The target is a peptidyl-prolyl cis-trans isomerase.

Target sequence: MSNELQVVDIQPGNGKEVVKGALITTQYNGFLEDGTKFDSSYDRGRPFQCVIGTGRVIKGWDQGLMGMKVGGKRKLFVPAHLAYGDRQIGAHIKPNSNLIFEIELLEVLTRDD

Starting nanobody, numbered sequentially along its chain: QVQLVESGGGLVQAGGSLRLSCAASGFTFSNPVFNWFRRAPGKEREFVAAIDWNGGSTFYTDSVQGRFTISRDHAKNTVSLQMNSLRPEDTAVYYCAALPLLESLDLEYWGQGTRVTVSA

Structure prediction before any mutation:
Amino acid sequence: MSNELQVVDIQPGNGKEVVKGALITTQYNGFLEDGTKFDSSYDRGRPFQCVIGTGRVIKGWDQGLMGMKVGGKRKLFVPAHLAYGDRQIGAHIKPNSNLIFEIELLEVLTRDD
Amino acid sequence: QVQLVESGGGLVQAGGSLRLSCAASGFTFSNPVFNWFRRAPGKEREFVAAIDWNGGSTFYTDSVQGRFTISRDHAKNTVSLQMNSLRPEDTAVYYCAALPLLESLDLEYWGQGTRVTVSA
Repeated sequence: MSNELQVVDIQPGNGKEVVKGALITTQYNGFLEDGTKFDSSYDRGRPFQCVIGTGRVIKGWDQGLMGMKVGGKRKLFVPAHLAYGDRQIGAHIKPNSNLIFEIELLEVLTRDD
Repeated sequence: QVQLVESGGGLVQAGGSLRLSCAASGFTFSNPVFNWFRRAPGKEREFVAAIDWNGGSTFYTDSVQGRFTISRDHAKNTVSLQMNSLRPEDTAVYYCAALPLLESLDLEYWGQGTRVTVSA
């Protein structure tokens, strides 16, 4: 499977919605298909903040987190071409690795707030 | 600003050892993963070794497996590459690279490189 991004809402949020260009704050775990955890904001000891929808993060995040609401939890299956393609990234992400993320959305800030 | 400064290169005879060091500073947005790459004369840059942000996991290209060891000193914010049993084909400019995890790869950072020459 899949050359396609897969998005599954584990828990719906009820707060502010992710829109293109928003500054979002997340907690996440990242896994390889075999279950190996390659990264975690929980293990790093702080939330991860990024601007979404503008090419500042991997394509799977830009596409997969759109419309998510604060308080929500989402699982992404990110095919390699929407992640790191054929590159080796760190010790775990080998060329053509598909990635799985479990993401909790903590905050969305927009310019109009 | 992110800065990566490699050192420790030089001329060494085949079978010898060198230890490269990479001093890293200025990271403000994520804990990057670190790779060593090399570029041999007339060839494209190739991956050599990688170490995760916490130093817990490492990975090596096949040609250096068992001879090179990557390590990270969190207190000194440095990454090292111990190169043992060097061969003439290891001759290259070695680059330290910091790769943000999750952030776009357009944000990867590179040092200027340190030259390693392995004589026959």

Every structure and change in binding here is computed, not measured.

Step 1 is W53A+L102Y. The binder's Trp53, in CDR2, rests against target Arg44. Its Leu102, in CDR3, nestles among target Tyr28, Phe48, Ile58, Trp61 and Phe101, with backbone hydrogen bonds to Ile58 and Tyr84. The predicted effect on binding is strongly negative, so the starting design remains the template, the best so far. The variant cannot be placed reliably. Tyrosine may overfill the pocket, though losing the tryptophan could also matter.

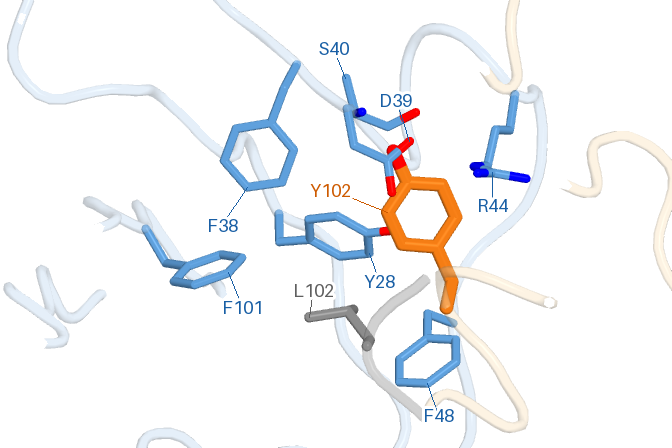
L102Y laid onto the template's pose near target Tyr28, Phe48 and Phe101, with the old side chain gray, the new one orange and target residues blue. Only one of the repeated predictions is pictured each time, with dashes for its possible hydrogen bonds; the text goes by what most predictions agree on, which may be fewer bonds.

Step 2 tries S30D+E108T. Ser30 in CDR1 grazes target Arg44 and Arg46, while Glu108 in CDR3 forms a salt bridge with target Arg87. Against the template, predicted binding is about equivalent, and neither mutation is kept. Asp30 pairs with target Arg46, but Thr108 hardly reaches Arg87, so one salt bridge may simply replace another.

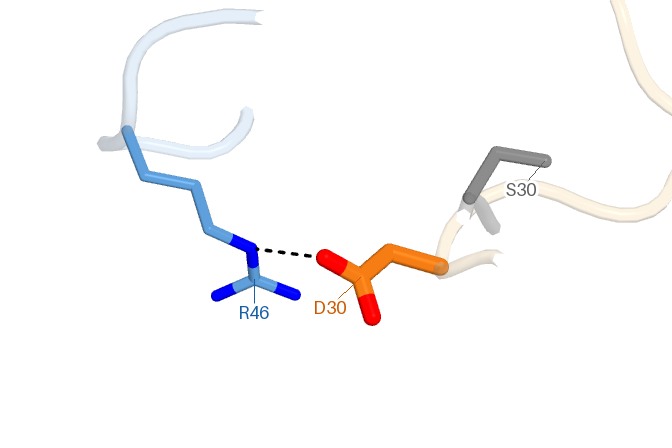
S30D beside target Arg46.

Step 3 is N35Y+D52Q. Asn35 in CDR1 hydrogen-bonds to the backbone of target Gln88, and Asp52 in CDR2 to target His92 and the Ala91 backbone. I read the prediction as a large loss for binding. No dependable pose emerges. Short polar side chains probably suit this close approach to the target loop, where longer ones would struggle to fit.

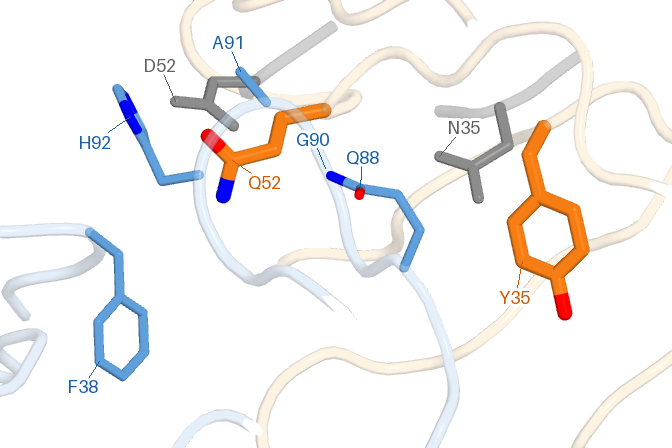
N35Y and D52Q with target Gln88, Gly90, Ala91 and His92.

Step 4 makes E103L+L105V in CDR3, where Glu103 lies against target Phe48 and Leu105 against target Tyr84 and Arg87. Modelled engagement of the target intensifies sharply, and this becomes the template. The Leu103 backbone bonds to Tyr84, which Val105 still touches. Elsewhere, binder Asn31 bonds to target Asp39, and binder Leu99 meets target Tyr84 and Ile89. Removing a charge from greasy surroundings plausibly helps, though neither mutation is tested alone.

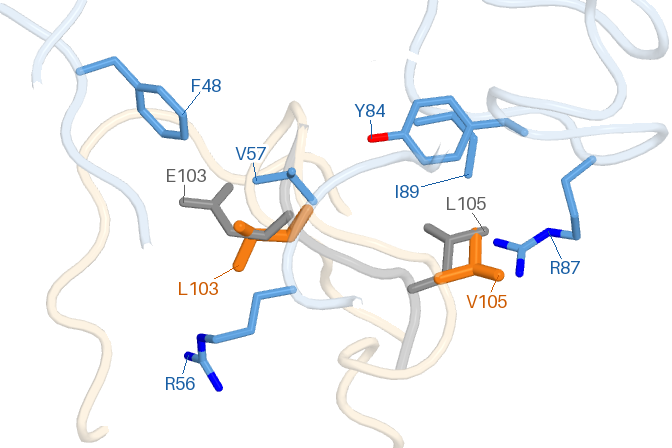
E103L and L105V with target Phe48, Tyr84 and Arg87.

Step 5 combines N35S+D52L+L103W. The binder's Asn35 and Asp52 bond to the target backbone at Gln88 and Ala91, and its Leu103 backbone to target Tyr84. Predicted affinity worsens greatly. With no trustworthy pose, the cause is uncertain: leucine cannot replace aspartate's side-chain hydrogen bond, serine may be too short, and tryptophan may crowd the site.

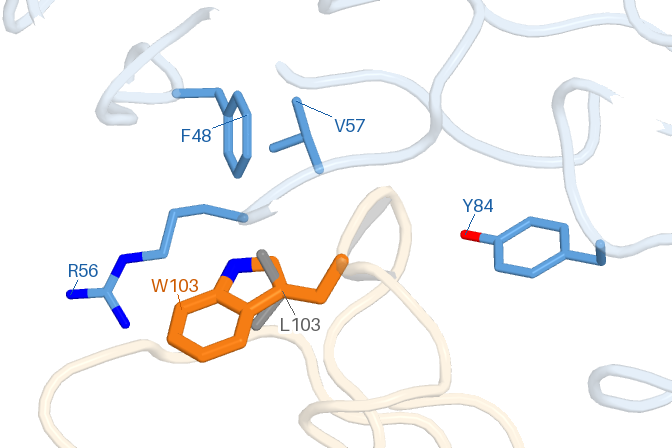
L103W near target Phe48, Arg56, Val57 and Tyr84.

Step 6 takes S30D alone, with binder Ser30 now hydrogen-bonded to target Arg44. The mutation leaves predicted binding essentially unchanged, and the template stays. Asp30 leans on Arg44 and forms a salt bridge with target Arg46, apparently an even trade for the hydrogen bond.

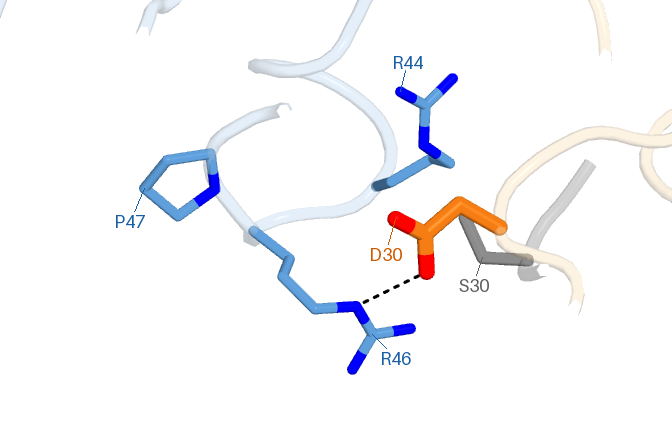
S30D with target Arg44, Arg46 and Pro47.

Step 7 is P100I+L101H in CDR3. Pro100 only brushes target Tyr84, and Leu101 sits against target Asp39. The computed effect on binding is negative. Ile100 finds no lasting partner, while His101 bonds to target Tyr28 and touches Arg44 and Phe48. The pose shifts, and binder Ser30 and Asn31 lose their hydrogen bonds, which may outweigh the new contacts.

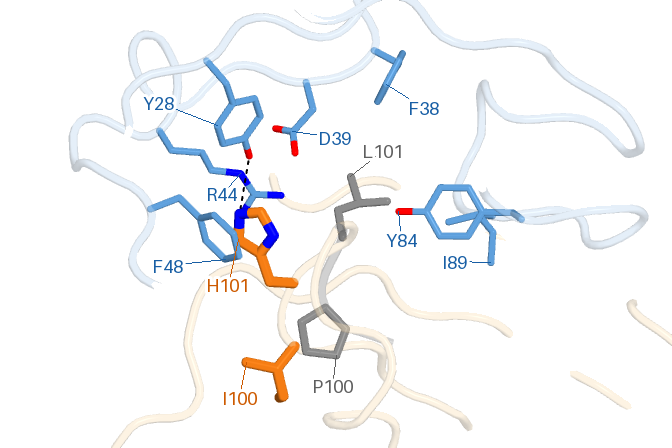
P100I and L101H with target Tyr28, Asp39, Arg44, Phe48 and Tyr84.

Step 8, P100N, changes just that proline at the fringe of target Tyr84. Compared with the template, predicted binding is better, and Asn100 is carried forward. It too only skims Tyr84, and binder Ser30 loses its bond to target Arg44, so the contacts do not explain the gain. Perhaps CDR3 settles more easily without proline's backbone constraint.

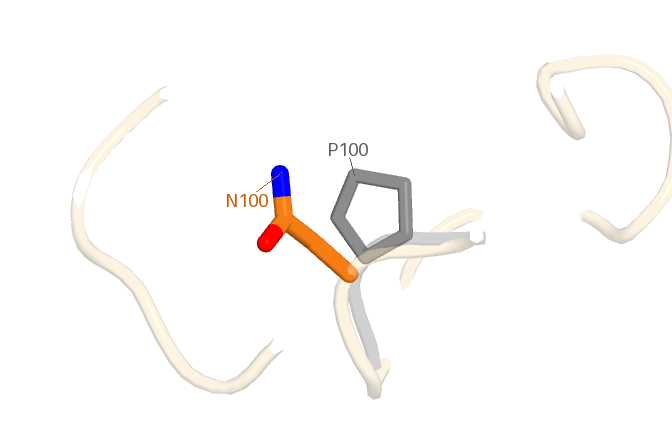
P100N, with no target residue close enough to draw.

Step 9 tests N31Y in CDR1, where Asn31 bonds to target Asp39 and rests on Arg44. As I see it, this is a predicted loss for binding. Tyr31 keeps the Arg44 contact but not the hydrogen bond, suggesting that a compact amide suits Asp39 better than a long aromatic side chain.

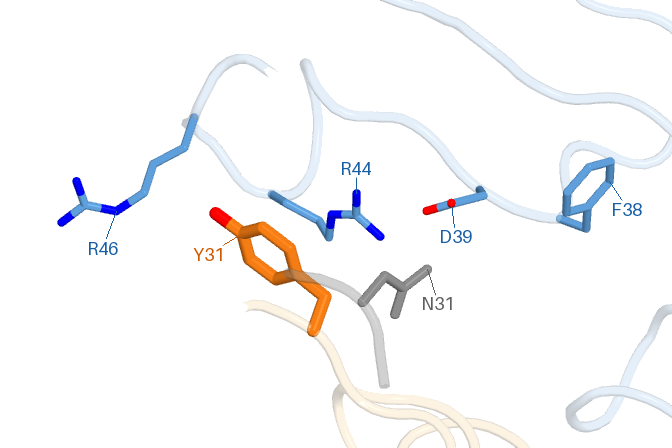
N31Y near target Asp39 and Arg44.

Step 10 is N31M+F59L+E108Q. Binder Asn31 bonds to target Asp39, Phe59 in CDR2 spans target Gln88, Ala91 and Lys94, and binder Glu108 pairs with target Arg87. Predicted engagement wanes sharply. Met31 makes only a backbone bond to target Arg44, Leu59 misses Lys94, and Gln108 has no stable contact. The cost may be spread over all three sites.

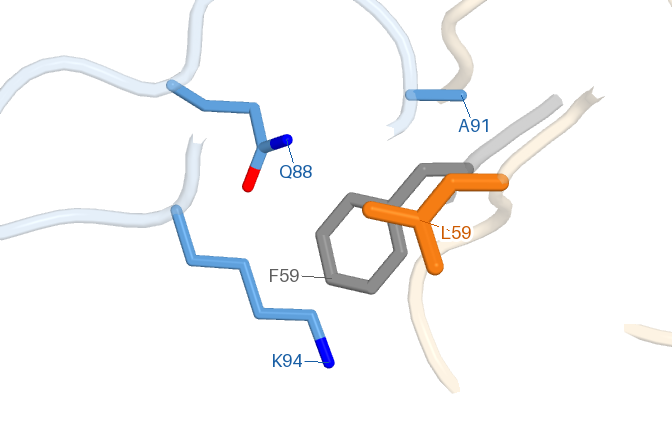
F59L with target Gln88, Ala91 and Lys94.

Step 11 tries T28N, at a CDR1 threonine with no persistent target contact. Expected affinity is roughly maintained, and the template stays. Asn28 finds no partner either, which probably explains why the swap matters so little.

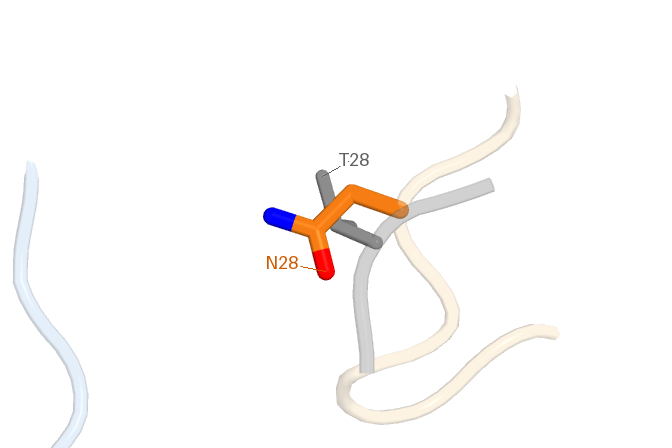
T28N, with no target residue near enough to show.

Step 12 combines D52N+L99K+L107G. Binder Asp52 bonds to the backbone of target Ala91. In CDR3, Leu99 covers target Tyr84 and Ile89, and Leu107 touches target Arg56. The trio greatly weakens predicted binding. Asn52 keeps its bond and adds one to target His92, but Lys99 scarcely meets the leucine's partners, Gly107 loses contact, and the pose shifts. A charge on that hydrophobic patch is one plausible cause.

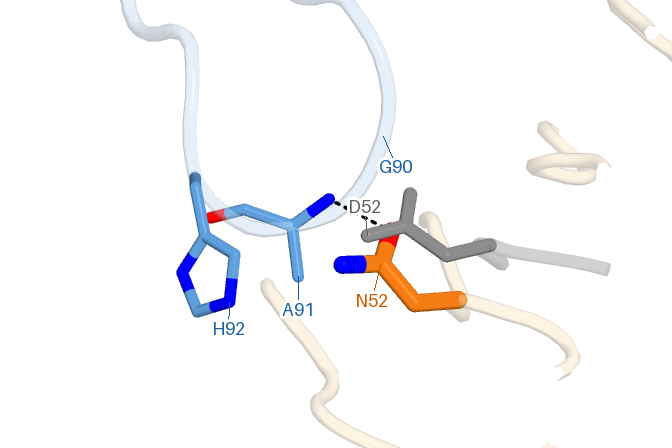
D52N beside target Gly90, Ala91 and His92.

Step 13, L107Y, replaces only the binder leucine lying against target Arg56. The modelled effect on binding is strongly negative. Tyr107 instead contacts target Ile89 and bonds to the Gly90 backbone, while binder Val33, Asn35 and Phe37 lose contacts with that same loop. The large ring seems to compete for a surface the binder already holds.

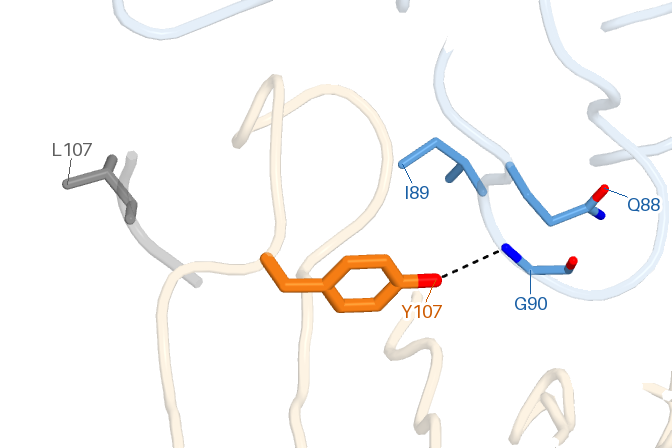
L107Y near target Gln88, Ile89 and Gly90, with the old binder laid onto the new pose.

Step 14 is N54Y+V105L+L107G. Asn54 in CDR2 grazes target Arg44, while binder Val105 and Leu107 touch target Tyr84 and Arg56, respectively. Set against the template, the variant is predicted to bind better, and it takes over. Tyr54 and Gly107 make no steady contacts, but the restored Leu105 reaches target Arg87 as well as Tyr84, and binder Ser104 gains a bond to the backbone of target Gly55. Leucine's reach and glycine's flexibility may both contribute.

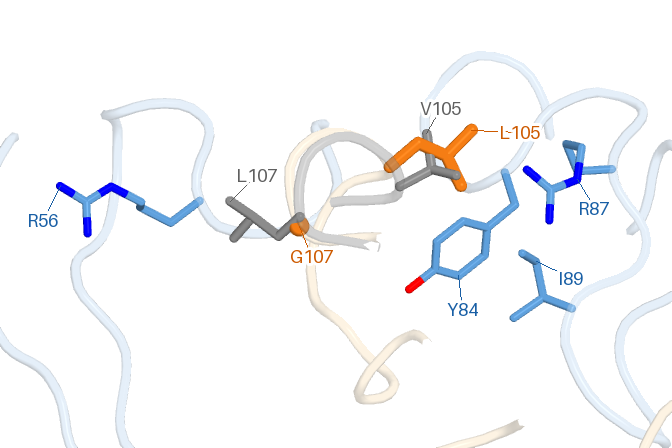
V105L and L107G with target Arg56, Tyr84 and Arg87.

Step 15 makes F59I+L102Q. Binder Phe59 lies across target Gln88, Ala91 and Lys94, and binder Leu102 fills the target's aromatic pocket. To my eye, the prediction is a heavy loss for binding. Ile59 retains only Ala91. Gln102 touches just target Tyr28 and Phe48, without the leucine's backbone bonds. Burying a polar amide is probably costly, and the smaller residue at 59 may add to that.

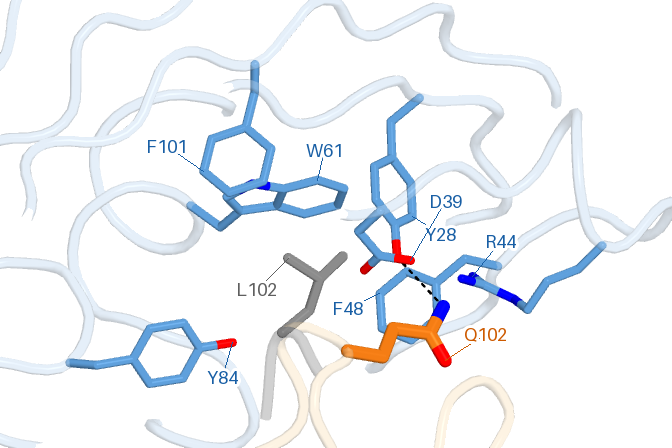
L102Q among target Tyr28, Phe48, Trp61 and Phe101.

Step 16 tests N100W, where the binder's asparagine lightly brushes target Tyr84. Computed engagement falls steeply. Trp100 makes the same marginal contact, so the interface offers no explanation. Since asparagine also outranks proline, and isoleucine appears in a losing pair, the loop may prefer something small and polar here.

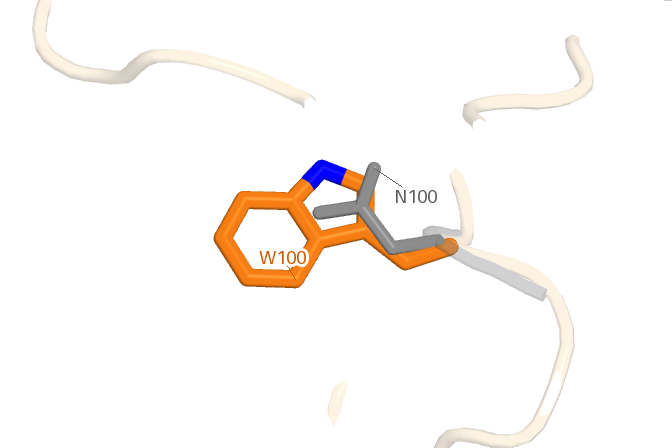
N100W, with no target residue within drawing range.

Step 17 is L103Y+S104Y in CDR3. The Leu103 backbone bonds to target Tyr84, and Ser104 to the backbones of target Gly55 and Arg56. Predicted affinity comes out much worse. Tyr103 adds contact with target Phe48, and Tyr104 with target Val57 and Ile58, but the Gly55 bond disappears. Two large rings may be too much for this snug stretch.

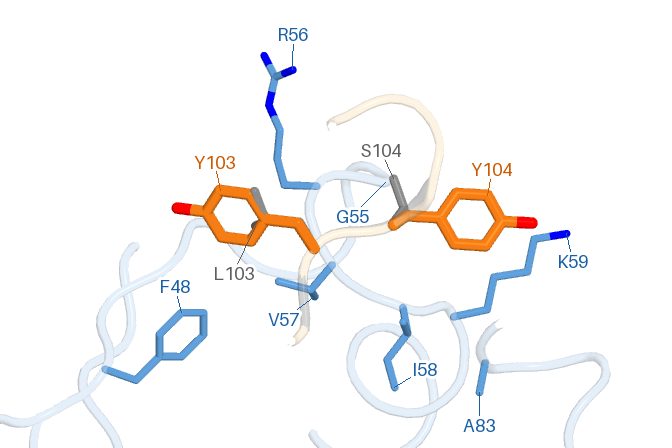
L103Y and S104Y with target Phe48, Gly55, Arg56, Val57 and Ile58.

Step 18 tries L99R+S104I. Binder Leu99 rests on target Tyr84 and Ile89, and binder Ser104 bonds to target Gly55 and Arg56. The pair severely weakens modelled binding. Arg99 still touches Ile89 but sits close to target Arg87, Ile104 loses both hydrogen bonds, and binder Asn35 loses its two as well. Charge repulsion and the missing serine hydroxyl are both likely contributors.

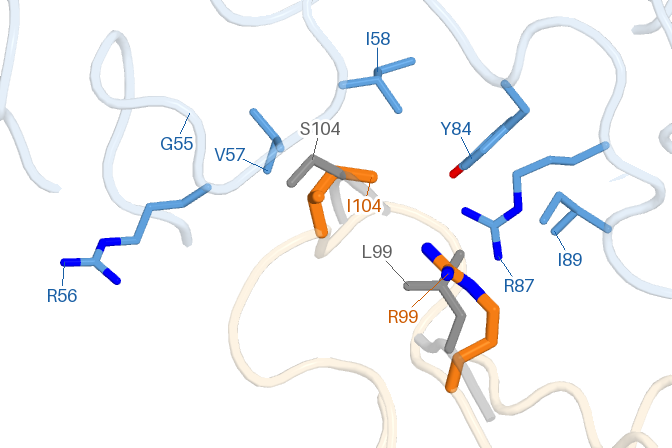
L99R and S104I with target Gly55, Arg56, Tyr84, Arg87 and Ile89.

The best design overall is the template from step 14, which carries N54Y+P100N+E103L+L107G and is predicted to bind far better than the start.

Its sequence: QVQLVESGGGLVQAGGSLRLSCAASGFTFSNPVFNWFRRAPGKEREFVAAIDWYGGSTFYTDSVQGRFTISRDHAKNTVSLQMNSLRPEDTAVYYCAALNLLLSLDGEYWGQGTRVTVSA

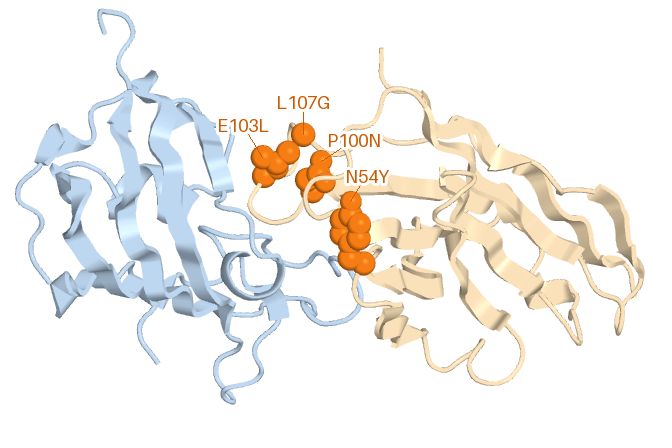
The whole final complex, target pale blue and binder pale orange, with side chains that differ from the start as orange spheres.

So what does this target want? The predictions favor a CDR3 built on leucines: Leu102 in the pocket of target Tyr28, Phe48, Trp61 and Phe101, with binder Leu99 and Leu105 against target Tyr84. Hydrogen bonds hold that loop in place, through the backbone at 102 and 103 and a small serine at 104. Asparagine is favored at 100 despite making little contact.

Along the target loop from Arg87 to Lys94, the predictions favor short polar binder residues at 35 and 52 to meet the backbone, a phenylalanine at 59 for breadth, and an acid at 108 opposite Arg87. Binder Asn31 adds a hydrogen bond to target Asp39, while positions 28 and 30 tolerate the polar swaps tried.

Single mutations argue against large aromatics at binder positions 31, 100 and 107. Combined mutations argue, less directly, against positive charge at 99, a polar or oversized residue at 102, and bulk at 103 and 104. Several variants gain contacts and still rank lower, so the predictions favor side chains that fit without disturbing the hydrogen bonds around them.